Interviewer: How does a small protein grip a site that mixes lysines and arginines with acidic and aromatic side chains? The target is an N-acetyltransferase domain-containing protein from Gammaproteobacteria, and the binder is a 65-residue minibinder.

The target sequence: MDIRIIKWNEALHIRHTVLWPNKSLLFCKVDGDETATHYGVYLNDKLVSVASIYIEGRVARLRKFATLADFQGRGIGSQLIAQIVSELKKAGVESFWCDARKTAVGFYKKFGMVIQGDEFIKSEVSYFKMEVSL

The starting binder: MSPEKKEQIKRLIARLFGLHDPDDAEDVFNRLMRYKSEGQSEEYEALMSEISPANREELERAMRQ

In silico complex, binder last:
Amino acid sequence: MDIRIIKWNEALHIRHTVLWPNKSLLFCKVDGDETATHYGVYLNDKLVSVASIYIEGRVARLRKFATLADFQGRGIGSQLIAQIVSELKKAGVESFWCDARKTAVGFYKKFGMVIQGDEFIKSEVSYFKMEVSL
Amino acid sequence: MSPEKKEQIKRLIARLFGLHDPDDAEDVFNRLMRYKSEGQSEEYEALMSEISPANREELERAMRQ
């Protein structure tokens, strides 16, 4: 397993495959990608998981965290997030947050993230903002 | 644009593009506004090509109001 910083255009294939298979590749770009930090996980030179970090001041936001279906459930995502948290601490970032699906709250708690505020519903899906001080 | 109008357009984008995450709708909104204001017509057209011509007309009409 090899975790690398990648360019935003390299993340698009995983975002497309996992998050938006019915959209064009270019649709999968996110506002601010040119200045964000993108991570990729390689297994045997194959990109299998991605996550993107958007920093404003000393606050980092995780978006577009996705792992190819055949590689899920193998701890790949956990190792990726753990390394991102470690790198953010080294960089002096003061907090790290995401909007988590209700079903993913347990995953993010493993990294010390806690629910901030009330449950909110977007398109009939439950979310919580989750945050950790670094 | 007023915060209320922005939210109305974001909800429309979510419906027309089939997006479940409001932040994705906001990303599309911000990209469309920036492409238009900066004259990035190829990027604007590419993004609008993700929806039907009728849905595009509905969205553009809403953005003009």

Designer: All structures and outcomes here are computed predictions, and none is a laboratory measurement. At the start, binder F17, L19, V28, L47 and E50 surround target F27. On the binder's second helix, D23, D24 and D27 form salt bridges with a basic patch made of target R61, R63 and K64.

Interviewer: What happens with D21F and P22F, where the binder's loop enters helix 2?

Designer: The pair is predicted to weaken binding. Originally, binder P22 rests against target K122, which D21 only grazes. The mutant cannot be placed reliably, so no new contacts explain the result.

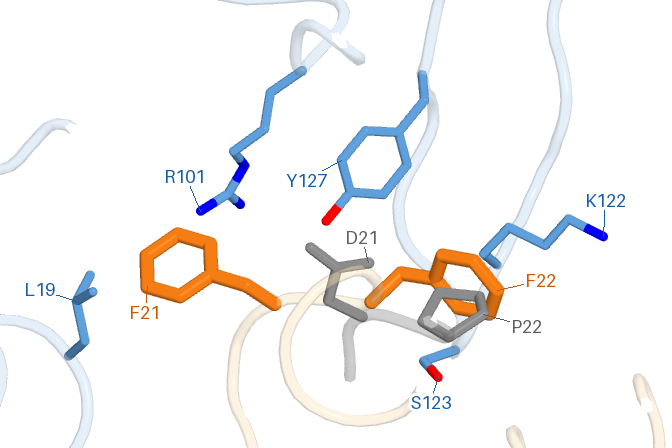
Binder mutations D21F and P22F, with old side chains gray, new ones orange, and target residues including K122 and S123 blue. Each close-up shows one of several predicted models, with close polar atoms joined by dashes; the text goes by what most predictions agree on, which may be fewer bonds.

Interviewer: And D21S in that loop, with L47F in helix 3?

Designer: This design is also predicted to weaken binding. Binder L47 lies against target F27, where a bulkier ring might crowd its neighbors, but the new pose is uncertain and D21S could be responsible too.

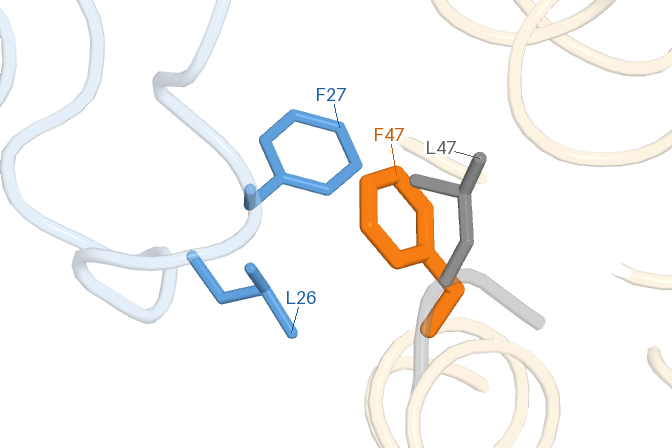
Binder mutation L47F beside target L26 and F27.

Interviewer: What about H20E in the loop and E50D in helix 3?

Designer: Together they are predicted to strengthen binding, and this becomes the running best. Binder E20 hydrogen-bonds to target S123, as the histidine's backbone did, while the shorter D50 retains the hydrogen bonds to target S24 and the contact with F27. Elsewhere, binder N30 gains a hydrogen bond to target D31, and binder P22 leaves target K122. Neither mutation can take the credit alone.

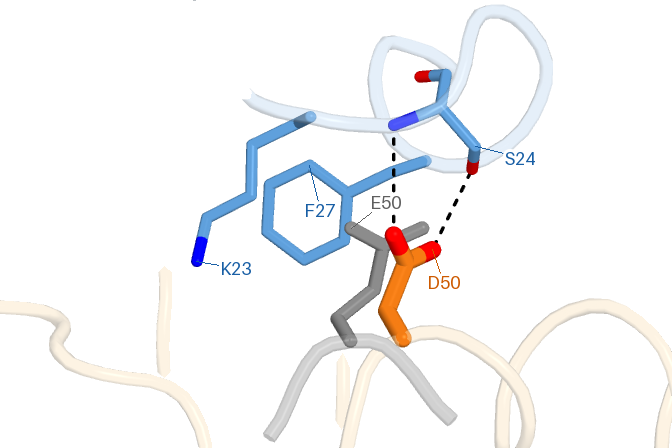
Binder mutation E50D beside target K23, S24 and F27.

Interviewer: From there, what do E20A and L47N do?

Designer: They are predicted to weaken binding greatly, leaving no dependable pose. Alanine drops the side chain that meets target S123, and asparagine puts a polar amide where leucine touches target F27. Either could be costly.

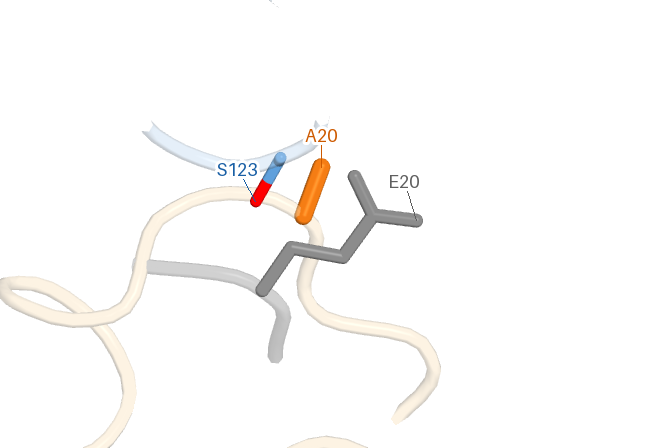
Binder mutation E20A beside target S123.

Interviewer: How do D27I and N30M fare on helix 2?

Designer: The prediction is much weaker binding. In the running best, binder D27 forms a salt bridge with target R63, and binder N30 hydrogen-bonds to target D31. The mutant's placement is unclear, but these hydrophobic replacements presumably give up both polar interactions.

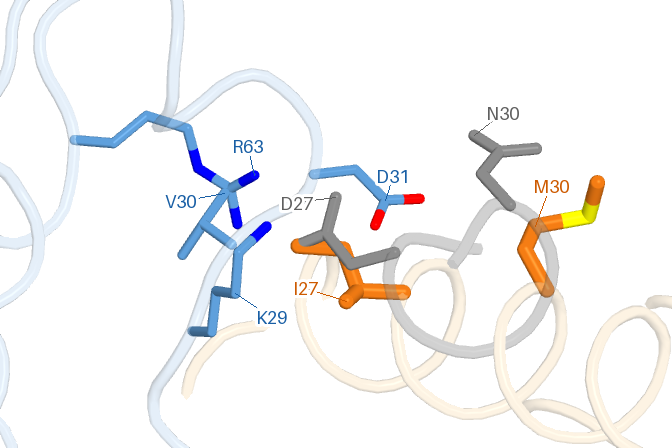
Binder mutations D27I and N30M near target K29, V30, D31 and R63.

Interviewer: And E20N with D27E?

Designer: These are predicted to weaken binding sharply. Glutamate keeps the charge facing target R63, so its extra length may be a poor fit. With no trustworthy pose, though, I cannot separate that from the change beside target S123.

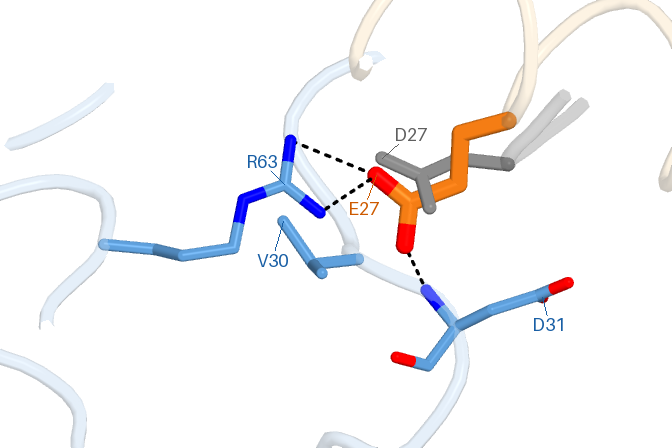
Binder mutation D27E near target V30, D31 and R63.

Interviewer: What does D23E do alone, in helix 2?

Designer: It is predicted to weaken binding. Binder D23 pairs with target R61 and K122 while sitting near the like-charged target D99. A longer acid may upset that balance, although the mutant's position is too uncertain to show it.

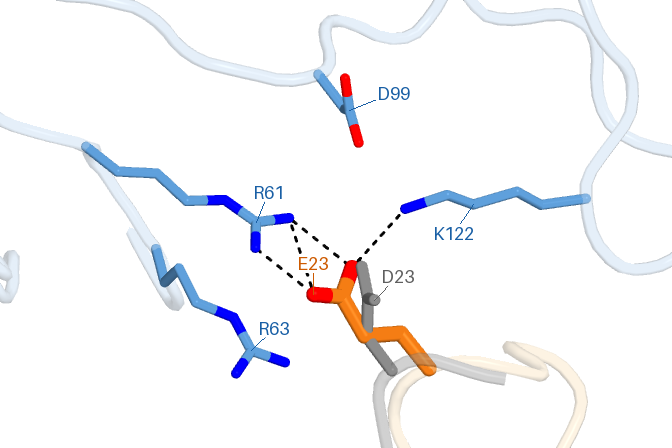
Binder mutation D23E among target R61, R63, D99 and K122.

Interviewer: How about F17Y in helix 1 with R31L in helix 2?

Designer: That combination is predicted to strengthen binding, and both mutations carry forward. Binder Y17 keeps the backbone hydrogen bond to target K23 and the packing against F27. Binder L31 gives up arginine's hydrogen bonds to the target backbone but still lies against target K29 and D31.

Meanwhile, binder D27 shifts to touch target V30 and hydrogen-bond to the backbone of target D31, and binder R34 gains a salt bridge with target E34. Removing a positive charge beside target K29 may help, but that effect is not isolated.

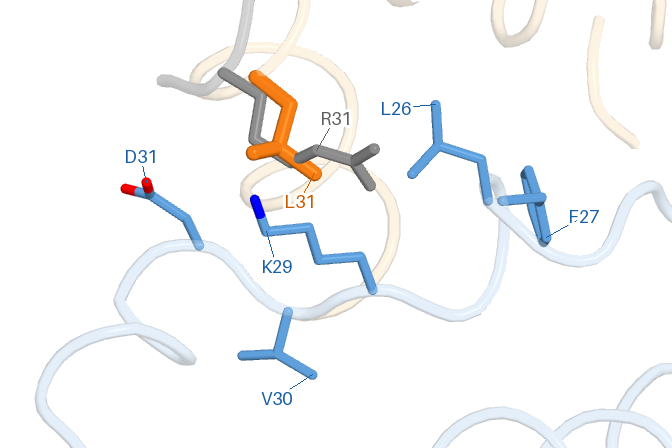
Binder mutation R31L beside target L26, F27, K29, V30 and D31.

Interviewer: What follows from Y17L and E20A?

Designer: Binding is predicted to weaken substantially, and no clear pose emerges. The binder loses an aromatic ring against target F27 and most of a side chain against target S123. E20A appears in an earlier large setback too, but never alone.

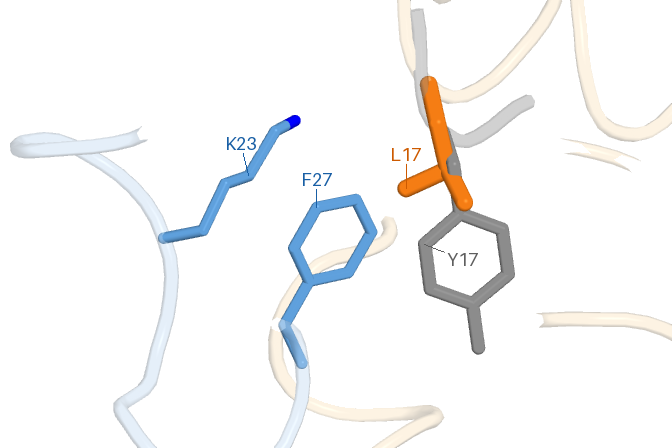
Binder mutation Y17L beside target K23 and F27.

Interviewer: And D50S by itself, in helix 3?

Designer: Serine is predicted to weaken binding. Binder D50 nestles against target K23, S24 and F27, hydrogen-bonding to both the side chain and backbone of S24. Serine scarcely reaches these residues, and binder D27 also loses its hydrogen bond to target D31. The site seems to need the carboxylate's reach and its ability to accept hydrogen bonds.

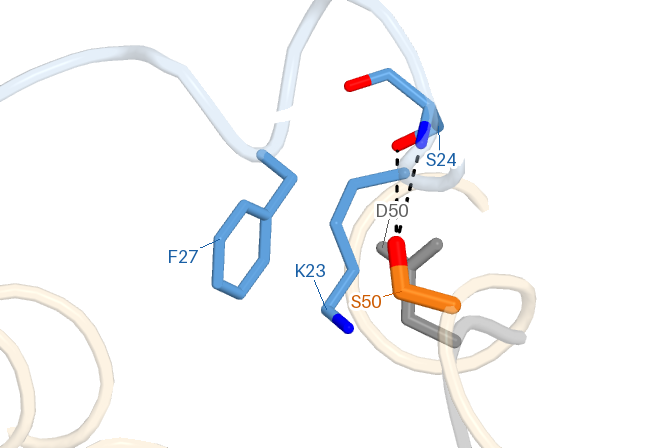
Binder mutation D50S beside target K23, S24 and F27.

Interviewer: What about Y17Q together with Y35M in helix 2?

Designer: They are predicted to weaken binding by a wide margin. Binder Y17 sits against target F27, whereas binder Y35 only brushes target L26 and K29. That makes the lost ring at position 17 the likelier cause, though there is no reliable structure to confirm it.

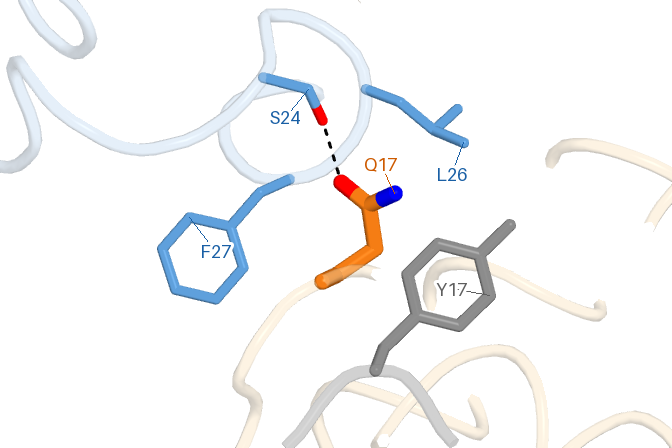
Binder mutation Y17Q near target S24, L26 and F27.

Interviewer: How does D23E fare in the present running best?

Designer: Again, it is predicted to weaken binding. This time the glutamate has a clear position: it keeps the salt bridge to target R61, stays near target D99 and now leans on target R63. Binder D27 loses its hydrogen bond to the backbone of target D31, suggesting that the extra length disturbs neighboring contacts.

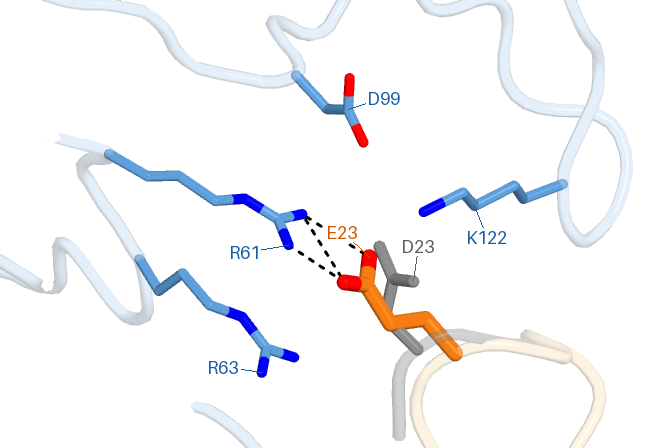
Binder mutation D23E with target R61, R63, D99 and K122.

Interviewer: What do E20W in the loop and D24N in helix 2 give?

Designer: A large predicted weakening of binding, with no settled pose. Binder D24 touches target W20 and forms salt bridges with target R63 and K64, which a neutral amide cannot do. A bulky tryptophan beside target S123 could add to the damage.

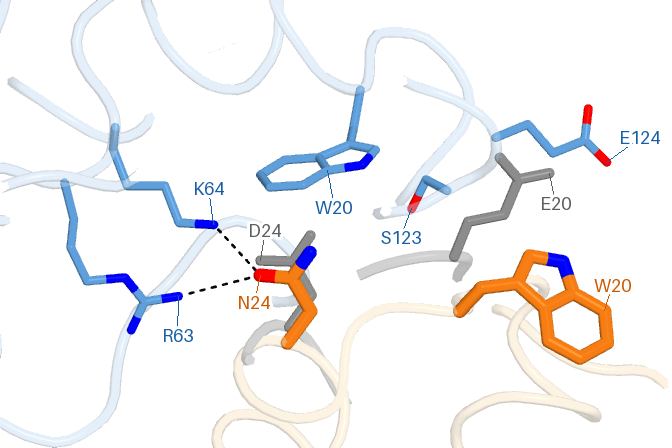
Binder mutations D24N and E20W near target W20, R63, K64 and S123.

Interviewer: And V28F, on helix 2?

Designer: Predicted binding is essentially unchanged, so the running best keeps valine. Either side chain touches target F27. Binder L47 gains contact with target L26, but binder D50 loses contact with target F27, and binder D27 trades its hydrogen bond to target D31 for a close approach of like charges. These changes may cancel.

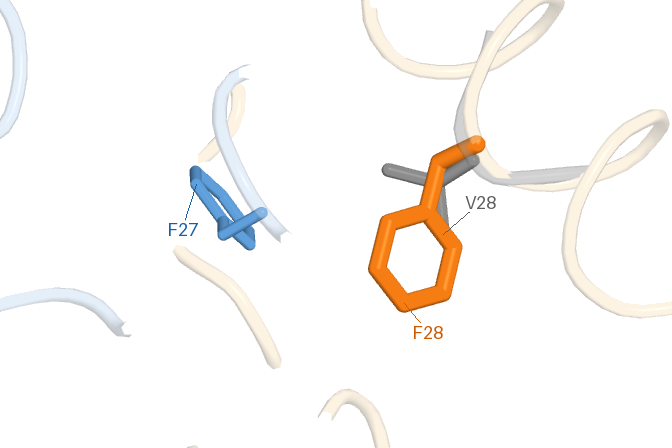
Binder mutation V28F beside target F27.

Interviewer: What about V28A at the same position?

Designer: Alanine is predicted to weaken binding. It makes no lasting contact with the target, and binder L47 moves from target F27 to L26. The likely cost is poorer coverage of the F27 ring.

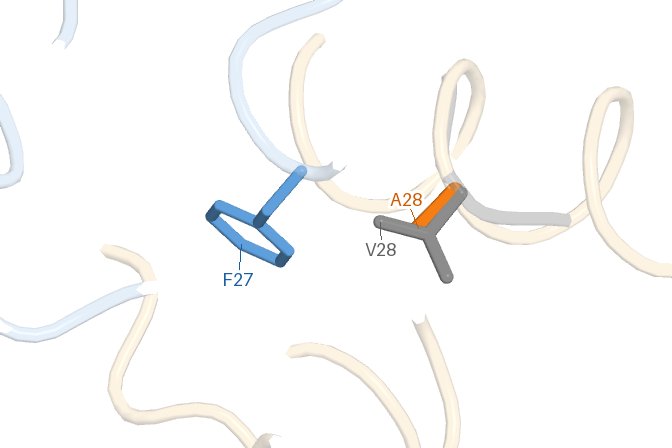
Binder mutation V28A beside target F27.

Interviewer: How do L31K and D50N come out?

Designer: They are predicted to weaken binding severely, and the complex is poorly defined. Lysine restores a positive charge beside target K29, while asparagine removes a negative one near target K23 and S24. Both are plausible penalties.

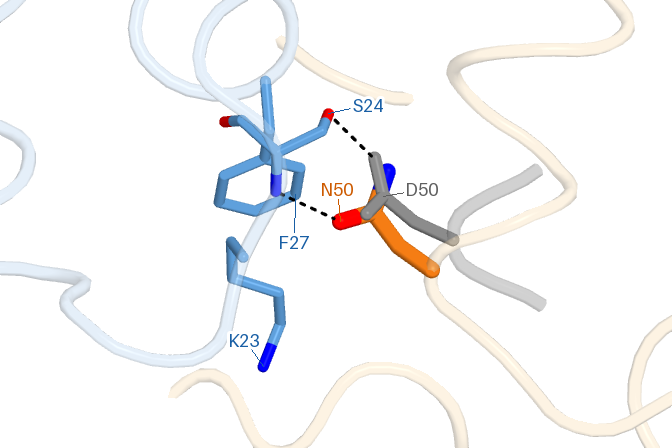
Binder mutation D50N beside target K23, S24 and F27.

Interviewer: What does A46E do in helix 3?

Designer: It is predicted to strengthen binding and joins the running best. Alanine hardly reaches target S24 and L26. Glutamate lies against both and hydrogen-bonds to the backbone of L26. Since this mutation comes alone, the gain is its own, probably because the longer side chain brings an acceptor to a backbone NH.

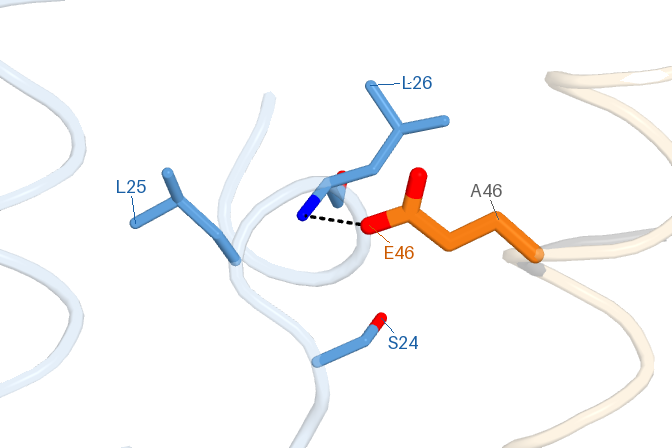
Binder mutation A46E beside target S24, L25 and L26.

Interviewer: And L19I in the loop with V28I in helix 2?

Designer: This pair is predicted to strengthen binding greatly, and both are kept. Each isoleucine touches target F27, as its predecessor does. Binder Y35 gains a hydrogen bond to target K29, and binder L47 shifts from target F27 to L26. That shift also occurs with V28A, so it is unlikely to be the explanation by itself. The isoleucines may fit the ring more snugly, but the contacts do not fully account for so large a gain.

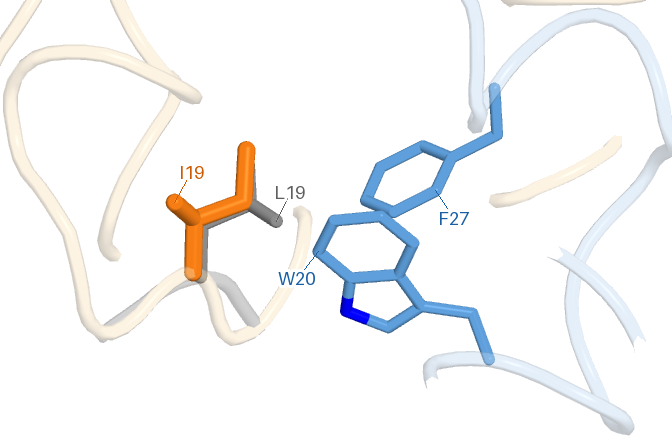
Binder mutation L19I beside target W20 and F27.

Interviewer: Which design is best overall?

Designer: That one, which is predicted to bind far more strongly than the start and has a confidently modelled interface. It carries F17Y, L19I, H20E, V28I, R31L, A46E and E50D.

Its sequence: MSPEKKEQIKRLIARLYGIEDPDDAEDIFNLLMRYKSEGQSEEYEELMSDISPANREELERAMRQ

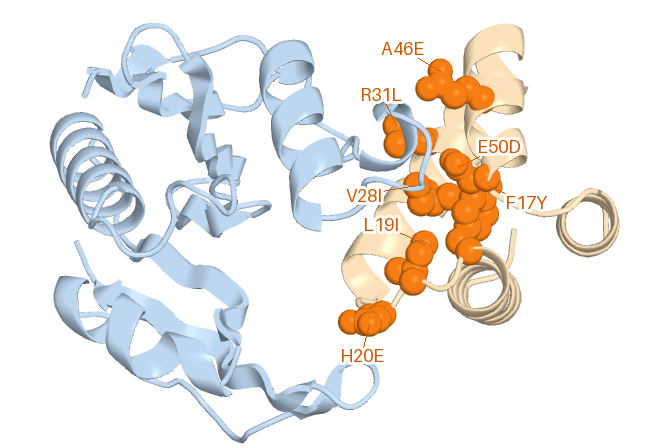
The whole final complex, with the target pale blue, the binder pale orange, and side chains that differ from the start as orange spheres.

Interviewer: So what does this target want from a binder?

Designer: The predictions favor a close hydrophobic enclosure for target F27, with an aromatic ring at binder position 17 and isoleucines at 19 and 28, the last two supported as a pair. Beside it, they favor acids of the appropriate reach: binder D50 for target S24, and binder E46 for the backbone of target L26.

Facing target R61, R63 and K64, they favor aspartates at binder positions 23, 24 and 27. Around the edges, the best design sets binder E20 against target S123, binder L31 against target K29 and D31, and binder R34 against target D31 and E34.

The single mutations argue against lengthening binder D23, trimming position 28 to alanine or replacing D50 with serine, and phenylalanine at 28 brings no predicted benefit. Less directly, the paired mutations caution against neutralizing binder D24 or D27, losing the ring at 17, making 47 polar or placing a positive charge at 31.